Researcher: Which surface of the target does the binder cover?

Modeller: A patch of loops and the edge of a helix on a thioredoxin domain-containing protein from a viral metagenome. Every structure here, and every gain, loss or tie, is computed rather than measured.

Researcher: The target sequence is: MKYHRGTEKQKSSKPITIGLVYAEWCGHCQALKPEWEKLKETLSKNKKCNIFEVEDSDVNKDAKLKSVGKKINGGSIQVNGFPTLFKILNGNVEYYNGERTFDALLKWANRTFSYGGKTRKNRRNQVTRKNRV

The starting nanobody, numbered sequentially rather than by an antibody scheme, is: QVQLQESGGGLVQAGGSLRLSCAASERISGTYVIGWFRQAPGREREFLAQINWRDGSTYYAESVKDRTTISRDNAKNTVYLEMNNLNADDTGIYFCAARRYNPRQYEYEYIYWGQGTQVTVSS

Co-folded model of the target and the binder:
Amino acid sequence: MKYHRGTEKQKSSKPITIGLVYAEWCGHCQALKPEWEKLKETLSKNKKCNIFEVEDSDVNKDAKLKSVGKKINGGSIQVNGFPTLFKILNGNVEYYNGERTFDALLKWANRTFSYGGKTRKNRRNQVTRKNRV
Amino acid sequence: QVQLQESGGGLVQAGGSLRLSCAASERISGTYVIGWFRQAPGREREFLAQINWRDGSTYYAESVKDRTTISRDNAKNTVYLEMNNLNADDTGIYFCAARRYNPRQYEYEYIYWGQGTQVTVSS
Repeated sequence: MKYHRGTEKQKSSKPITIGLVYAEWCGHCQALKPEWEKLKETLSKNKKCNIFEVEDSDVNKDAKLKSVGKKINGGSIQVNGFPTLFKILNGNVEYYNGERTFDALLKWANRTFSYGGKTRKNRRNQVTRKNRV
Repeated sequence: QVQLQESGGGLVQAGGSLRLSCAASERISGTYVIGWFRQAPGREREFLAQINWRDGSTYYAESVKDRTTISRDNAKNTVYLEMNNLNADDTGIYFCAARRYNPRQYEYEYIYWGQGTQVTVSS
């Protein structure tokens, strides 16, 4: 199927990128795969999310990582092991190191909309513990 | 630093078998995983099999698992790859490689690589 390129939006106009760098031989990647597939299916319905994935032996791995990394202000995607799960939002990259279940991954992906946390709730614990004037 | 040397490549008839060796320059500690890869002309490097040196556990790529065996000889500091029922698609350079084992949440990259040994399958 051929898509019209000249008048379509740029390849990634969505504000959120959820990404995976993995290797075929990686046991933790194999264990992640069913959870990742569920996440991809769910996020495909989210108009704000772009899904990125690349396998370690892909001849275009470095070019693909460089391209998606252009969304990061002053940085790049760091890959020191597999799986590497990351989120790019507003020029910042966040690496995921929590539980690799669908529910936990989805909560992490959805937290991209919980910025602007009402600072008053976070502040009250610090006030009760801090020295007074 | 692990130095790796492959041997046992060459010309093999279709339907035949290969047996490759990967000798390490020094004793392989239980912190390593040793793997075999191959690369045909114009194709991506392909993972074949790996063995965890500590417990001898193995993992095989799905595409070759029914005809491939990885094994080790601790005394000789050597890892072997056997592959049966070869065809022309098995032609390529075969590499052994090593990485550190990590029992935690991620696997380290393969960073120590041999020079490779050519395998050519003829009809």

What does Y106->D in CDR3 do?

Modeller: It is expected to reduce affinity sharply. Y106 rests against target G81 and F82, whereas the variant has no reliable pose. A carboxylate may be costly beside that nonpolar patch. The start remains the working design.

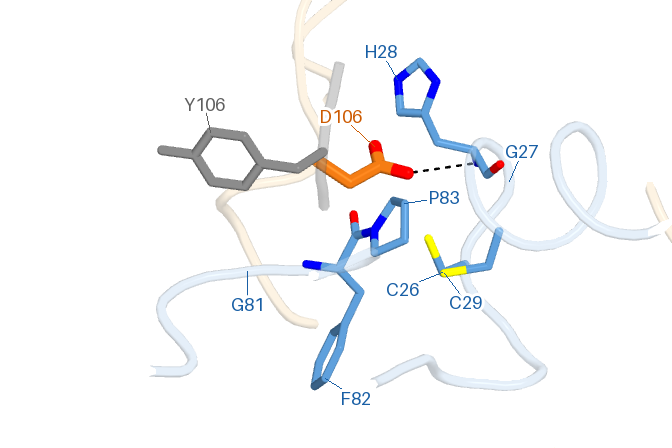
Y106->D near target G81 and F82, with the old side chain gray, the new one orange and target residues blue. Here and below, any dashes link polar atoms that lie close in one sampled model; some don't hold up in repeat predictions, and the text doesn't count them.

Researcher: And Y106->S?

Modeller: Predicted binding is about unchanged, so Y106 stays. Serine only grazes target H28, F82, P83 and R100. Binder Q105 gains packing against target R100, while binder E44 loses its hydrogen bond to the target V59 backbone. The ring seems dispensable.

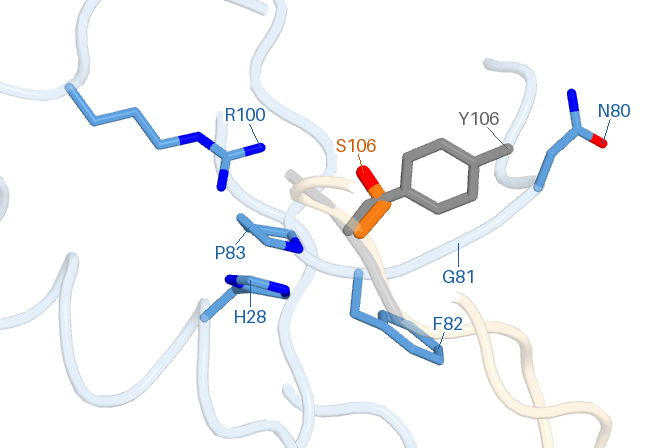
Y106->S with target H28, F82, P83 and R100.

Researcher: What about Q50->D in CDR2?

Modeller: A large predicted loss. Q50 hydrogen-bonds to the backbone of target W25, and with aspartate the binder cannot be placed confidently. Aspartate is shorter and lacks an amide donor, which may explain it.

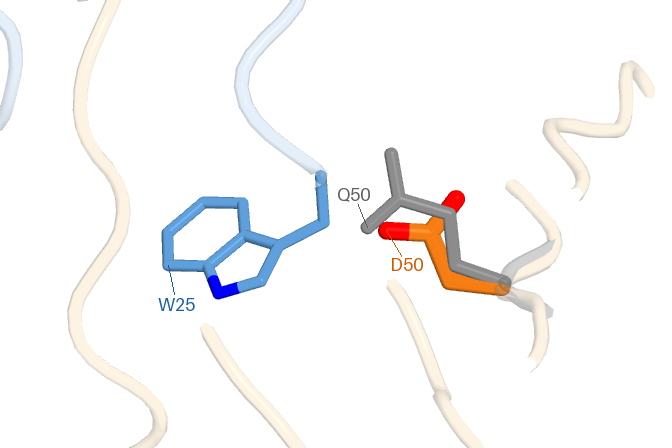
Q50->D laid onto the earlier pose beside target W25.

Researcher: And Q50->Y?

Modeller: Far inferior by the score, again without a dependable pose. Tyrosine can donate a hydrogen bond, so glutamine's size and reach toward target W25 probably matter too. Q50 stays.

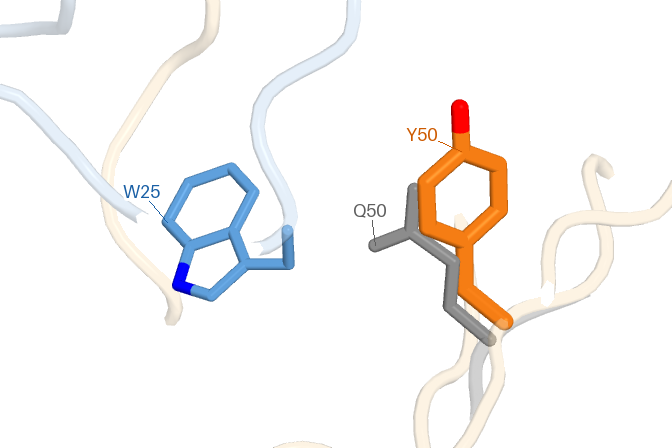
Q50->Y beside target W25.

Researcher: How does E109->P in CDR3 fare?

Modeller: Predicted binding is improved, and P109 enters the working design. Both residues lie against target F82, and binder E44 loses its bond to target V59. Proline may suit the aromatic neighbour better than a charge does, or may stiffen the loop.

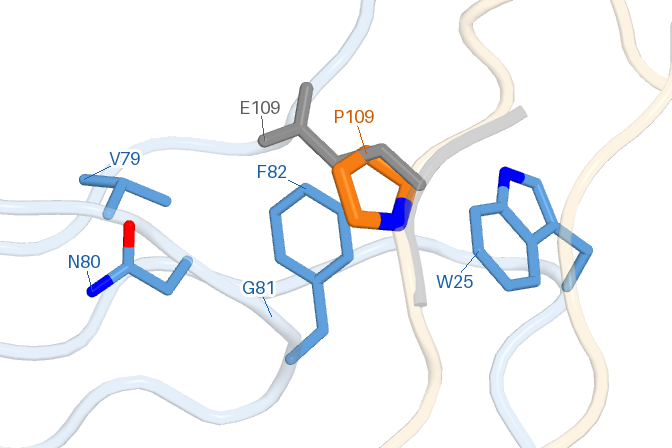
E109->P near target N80, G81 and F82.

Researcher: What does Y106->M do on that background?

Modeller: It is level by the score and is not kept. Y106 now contacts target P83, while methionine meets G81 and F82, apparently an even trade of nonpolar contacts.

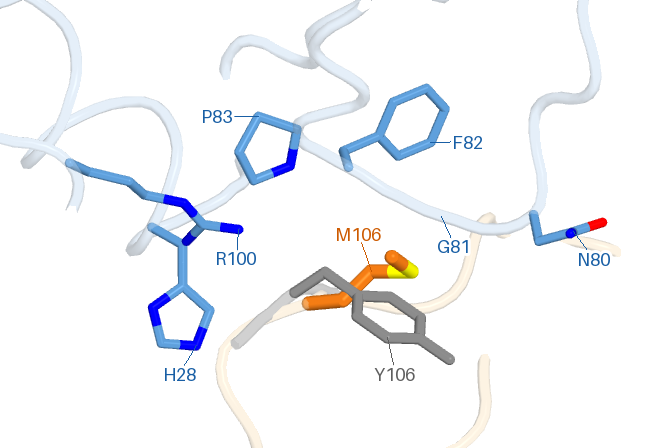
Y106->M with target G81, F82 and P83.

Researcher: What about R99->Y with Y110->W, both in CDR3?

Modeller: The pair is expected to reduce affinity greatly and is dropped. Both original residues press against target W25, and no convincing pose remains. Bulkier rings may crowd it, but this step cannot apportion the blame.

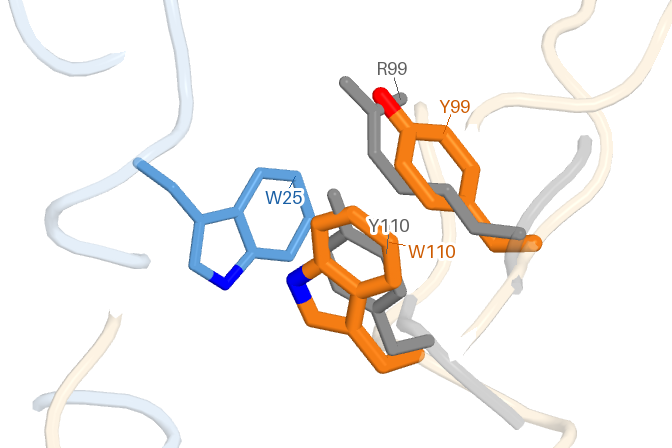
R99->Y and Y110->W laid onto the earlier pose around target W25.

Researcher: And R99->F alone?

Modeller: Predicted binding is steeply reduced. Arginine's contact with target W25 gives way to an uncertain placement. An aromatic ring apparently cannot replace a flexible, positively charged side chain here.

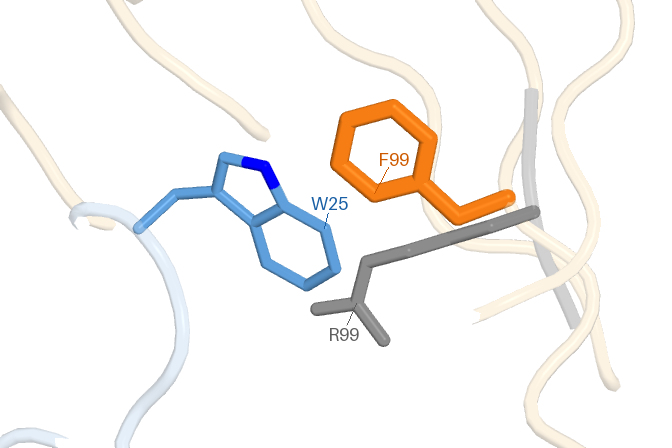
R99->F laid onto the earlier pose beside target W25.

Researcher: What happens with P109->V?

Modeller: A predicted loss, so proline stays. Valine keeps the contact with target F82 and adds packing and a backbone hydrogen bond with target N80. But the pose shifts: binder F37 loses target W25, and binder Y59 no longer packs against target Q30. The local gains seem to cost more elsewhere.

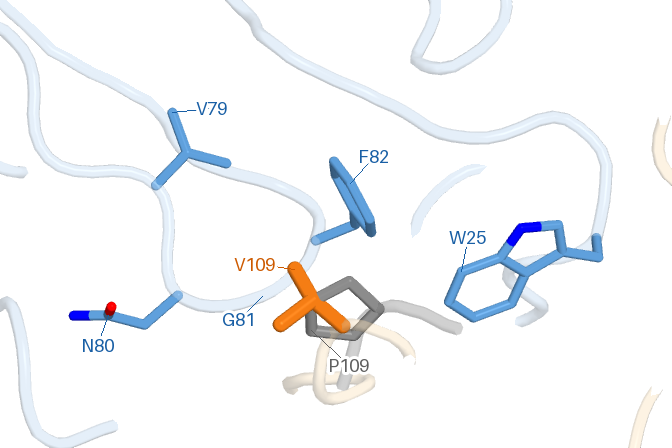
P109->V with target W25, N80 and F82.

Researcher: How about Y106->I with its CDR3 neighbour Y108->N?

Modeller: No clear predicted change, and neither is kept. Isoleucine meets target G81 and F82 in place of P83. Y108 only brushes target W25 and N80, and asparagine brushes W25 alone. Both swaps may be tolerated, or their effects may cancel.

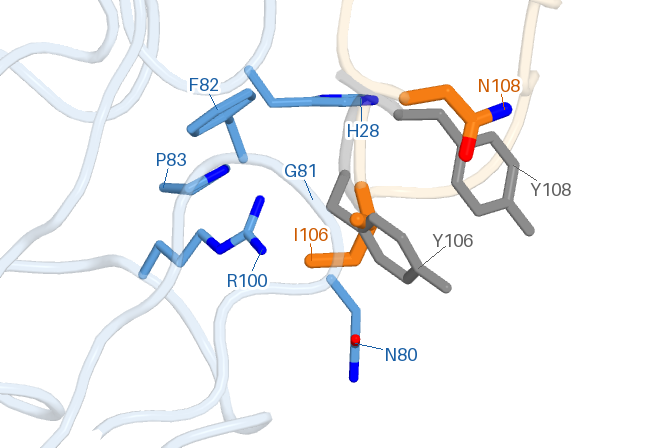
Y106->I and Y108->N near target N80, G81, F82 and P83.

Researcher: And Y108->I by itself?

Modeller: It is inferior by the score. The faint touch on target W25 persists and that on N80 disappears, which hardly explains the result.

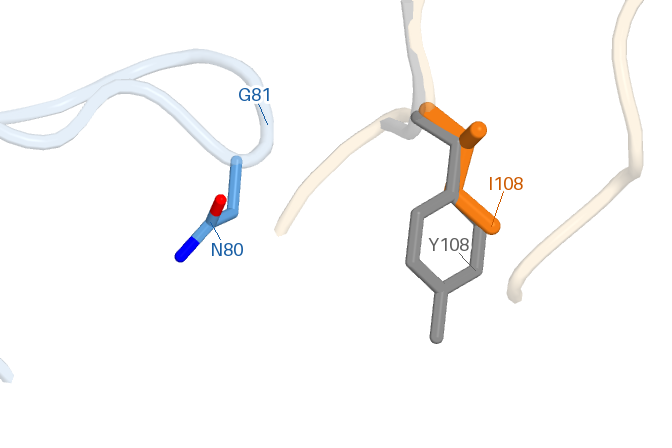
Y108->I near target N80 and G81.

Researcher: What about Y108->V?

Modeller: Predicted binding is reduced, so Y108 stays. Valine retains both light contacts, with target W25 and N80. Unlike tyrosine and asparagine, valine and isoleucine branch next to the backbone, which might disfavor this loop's shape.

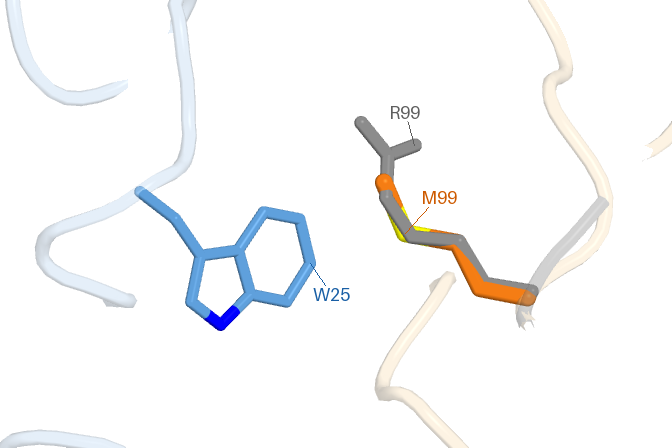
Y108->V is assessed separately from the swap drawn here, R99->M beside target W25.

Researcher: And that swap, R99->M, which falls between the Y108->I and Y108->V steps?

Modeller: A large predicted loss, so R99 stays. Arginine's contact with target W25 is replaced by no trustworthy pose. Methionine is long and flexible but uncharged, like the other replacements here, suggesting that a cation against the tryptophan ring matters.

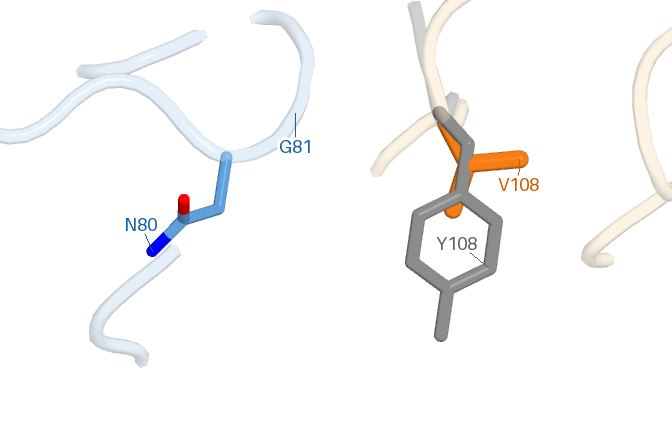
Y108->V near target N80 and G81.

Researcher: What does Y110->I do?

Modeller: It is expected to reduce affinity and is dropped. Isoleucine still meets target W25. Binder E44 regains its bond to target V59, and binder F47 and Q50 gain packing with target E24 and W25 respectively. Those additions do not explain a loss; tyrosine's flat ring may simply fit W25 better.

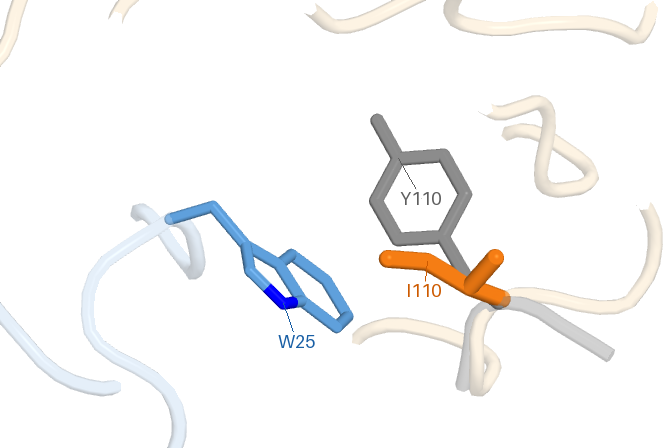
Y110->I beside target W25.

Researcher: What about Q105->G with E107->D in CDR3?

Modeller: A predicted gain, and both join the working design. Binder position 105 keeps its backbone bond to target R100. D107 retains packing with target W25 and C26 and the backbone bond with F82, but exchanges packing against H28 for hydrogen bonds to the G27 and H28 backbone. Binder R104 loses its backbone bond to target H28. The shorter carboxylate may cap the start of the target helix, although neither swap is isolated.

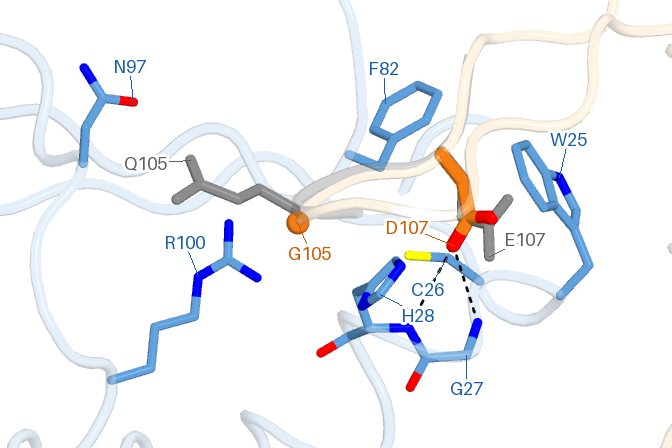
Q105->G and E107->D with target W25, C26, G27, H28, F82 and R100.

Researcher: And R104->G in the same loop?

Modeller: It is expected to enhance affinity and is carried forward. R104 only skims target H28, whereas glycine restores the backbone hydrogen bond to it. Glycine's flexibility may let the loop settle closer.

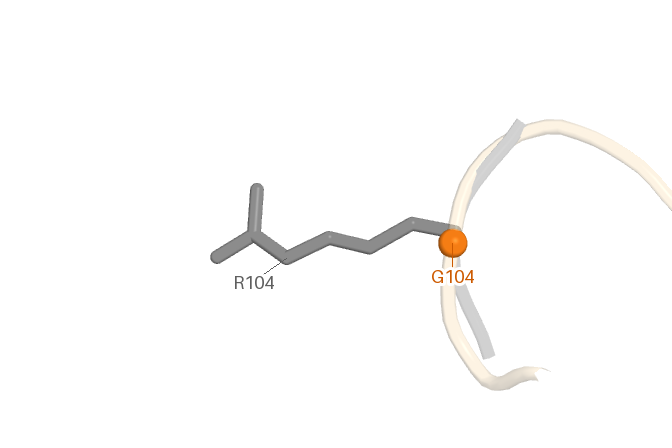
R104->G, with no target residue close enough to be drawn.

Researcher: How do G105->Q and Y106->M fare together?

Modeller: Predicted binding is essentially unchanged, and neither is adopted. The backbone bond to target R100 persists, and methionine touches target F82 as well as tyrosine's G81. Since Y106->M alone is neutral earlier, this hints that D107 matters more than G105 in their joint gain.

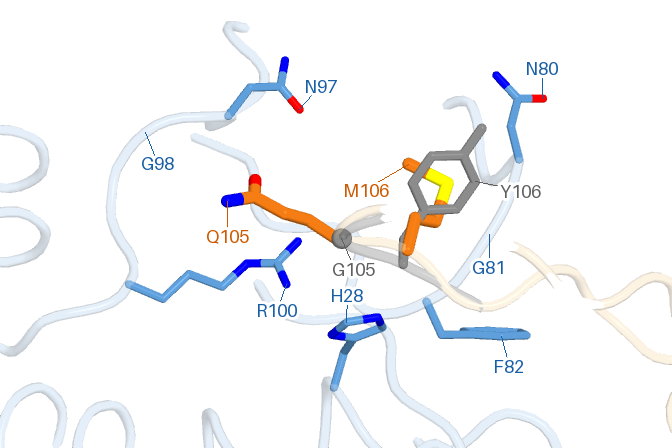
G105->Q and Y106->M near target G81, F82 and R100.

Researcher: What about R54->S in CDR2?

Modeller: A tie by the score, so R54 stays. Neither residue makes a lasting target contact, which fits the lack of effect.

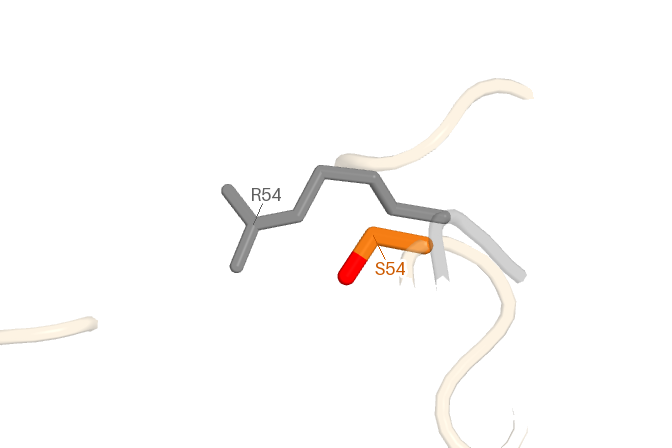
R54->S, with no target residue close enough to be drawn.

Researcher: Which design comes out best?

Modeller: The one carrying R104->G, Q105->G, E107->D and E109->P. It is far superior to the start by the score, with a moderately confident predicted interface.

Its sequence is: QVQLQESGGGLVQAGGSLRLSCAASERISGTYVIGWFRQAPGREREFLAQINWRDGSTYYAESVKDRTTISRDNAKNTVYLEMNNLNADDTGIYFCAARRYNPGGYDYPYIYWGQGTQVTVSS

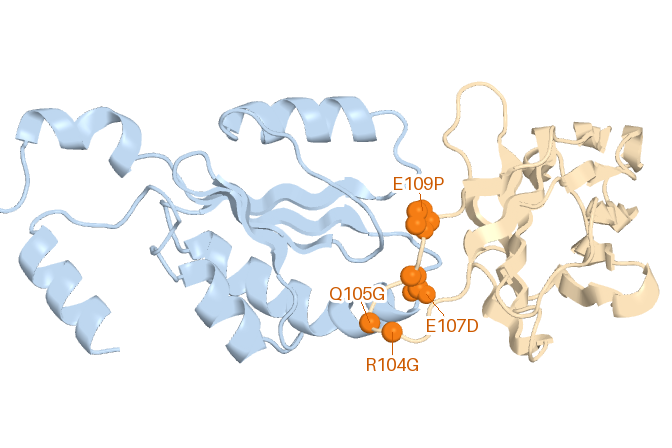
The final complex, with the target pale blue, the binder pale orange and side chains that differ from the start as orange spheres.

Researcher: What does this target want from a binder?

Modeller: The predictions favor surrounding target W25 with binder F37, F47, Y59, R99 and Y110, while Q50 bonds to its backbone. Arginine at 99 and glutamine at 50 look especially hard to replace, and tyrosine is preferred at 110; the other three are untested.

In CDR3 they favor proline at 109 against target F82, glycine at 104 for a backbone bond to target H28, and probably a short acid at 107 facing the helix. Binder positions 105 and 106 appear more tolerant. The predictions argue against aspartate at 106, uncharged replacements at 99, and the beta-branched residues tried at 108 to 110, even where those add contacts.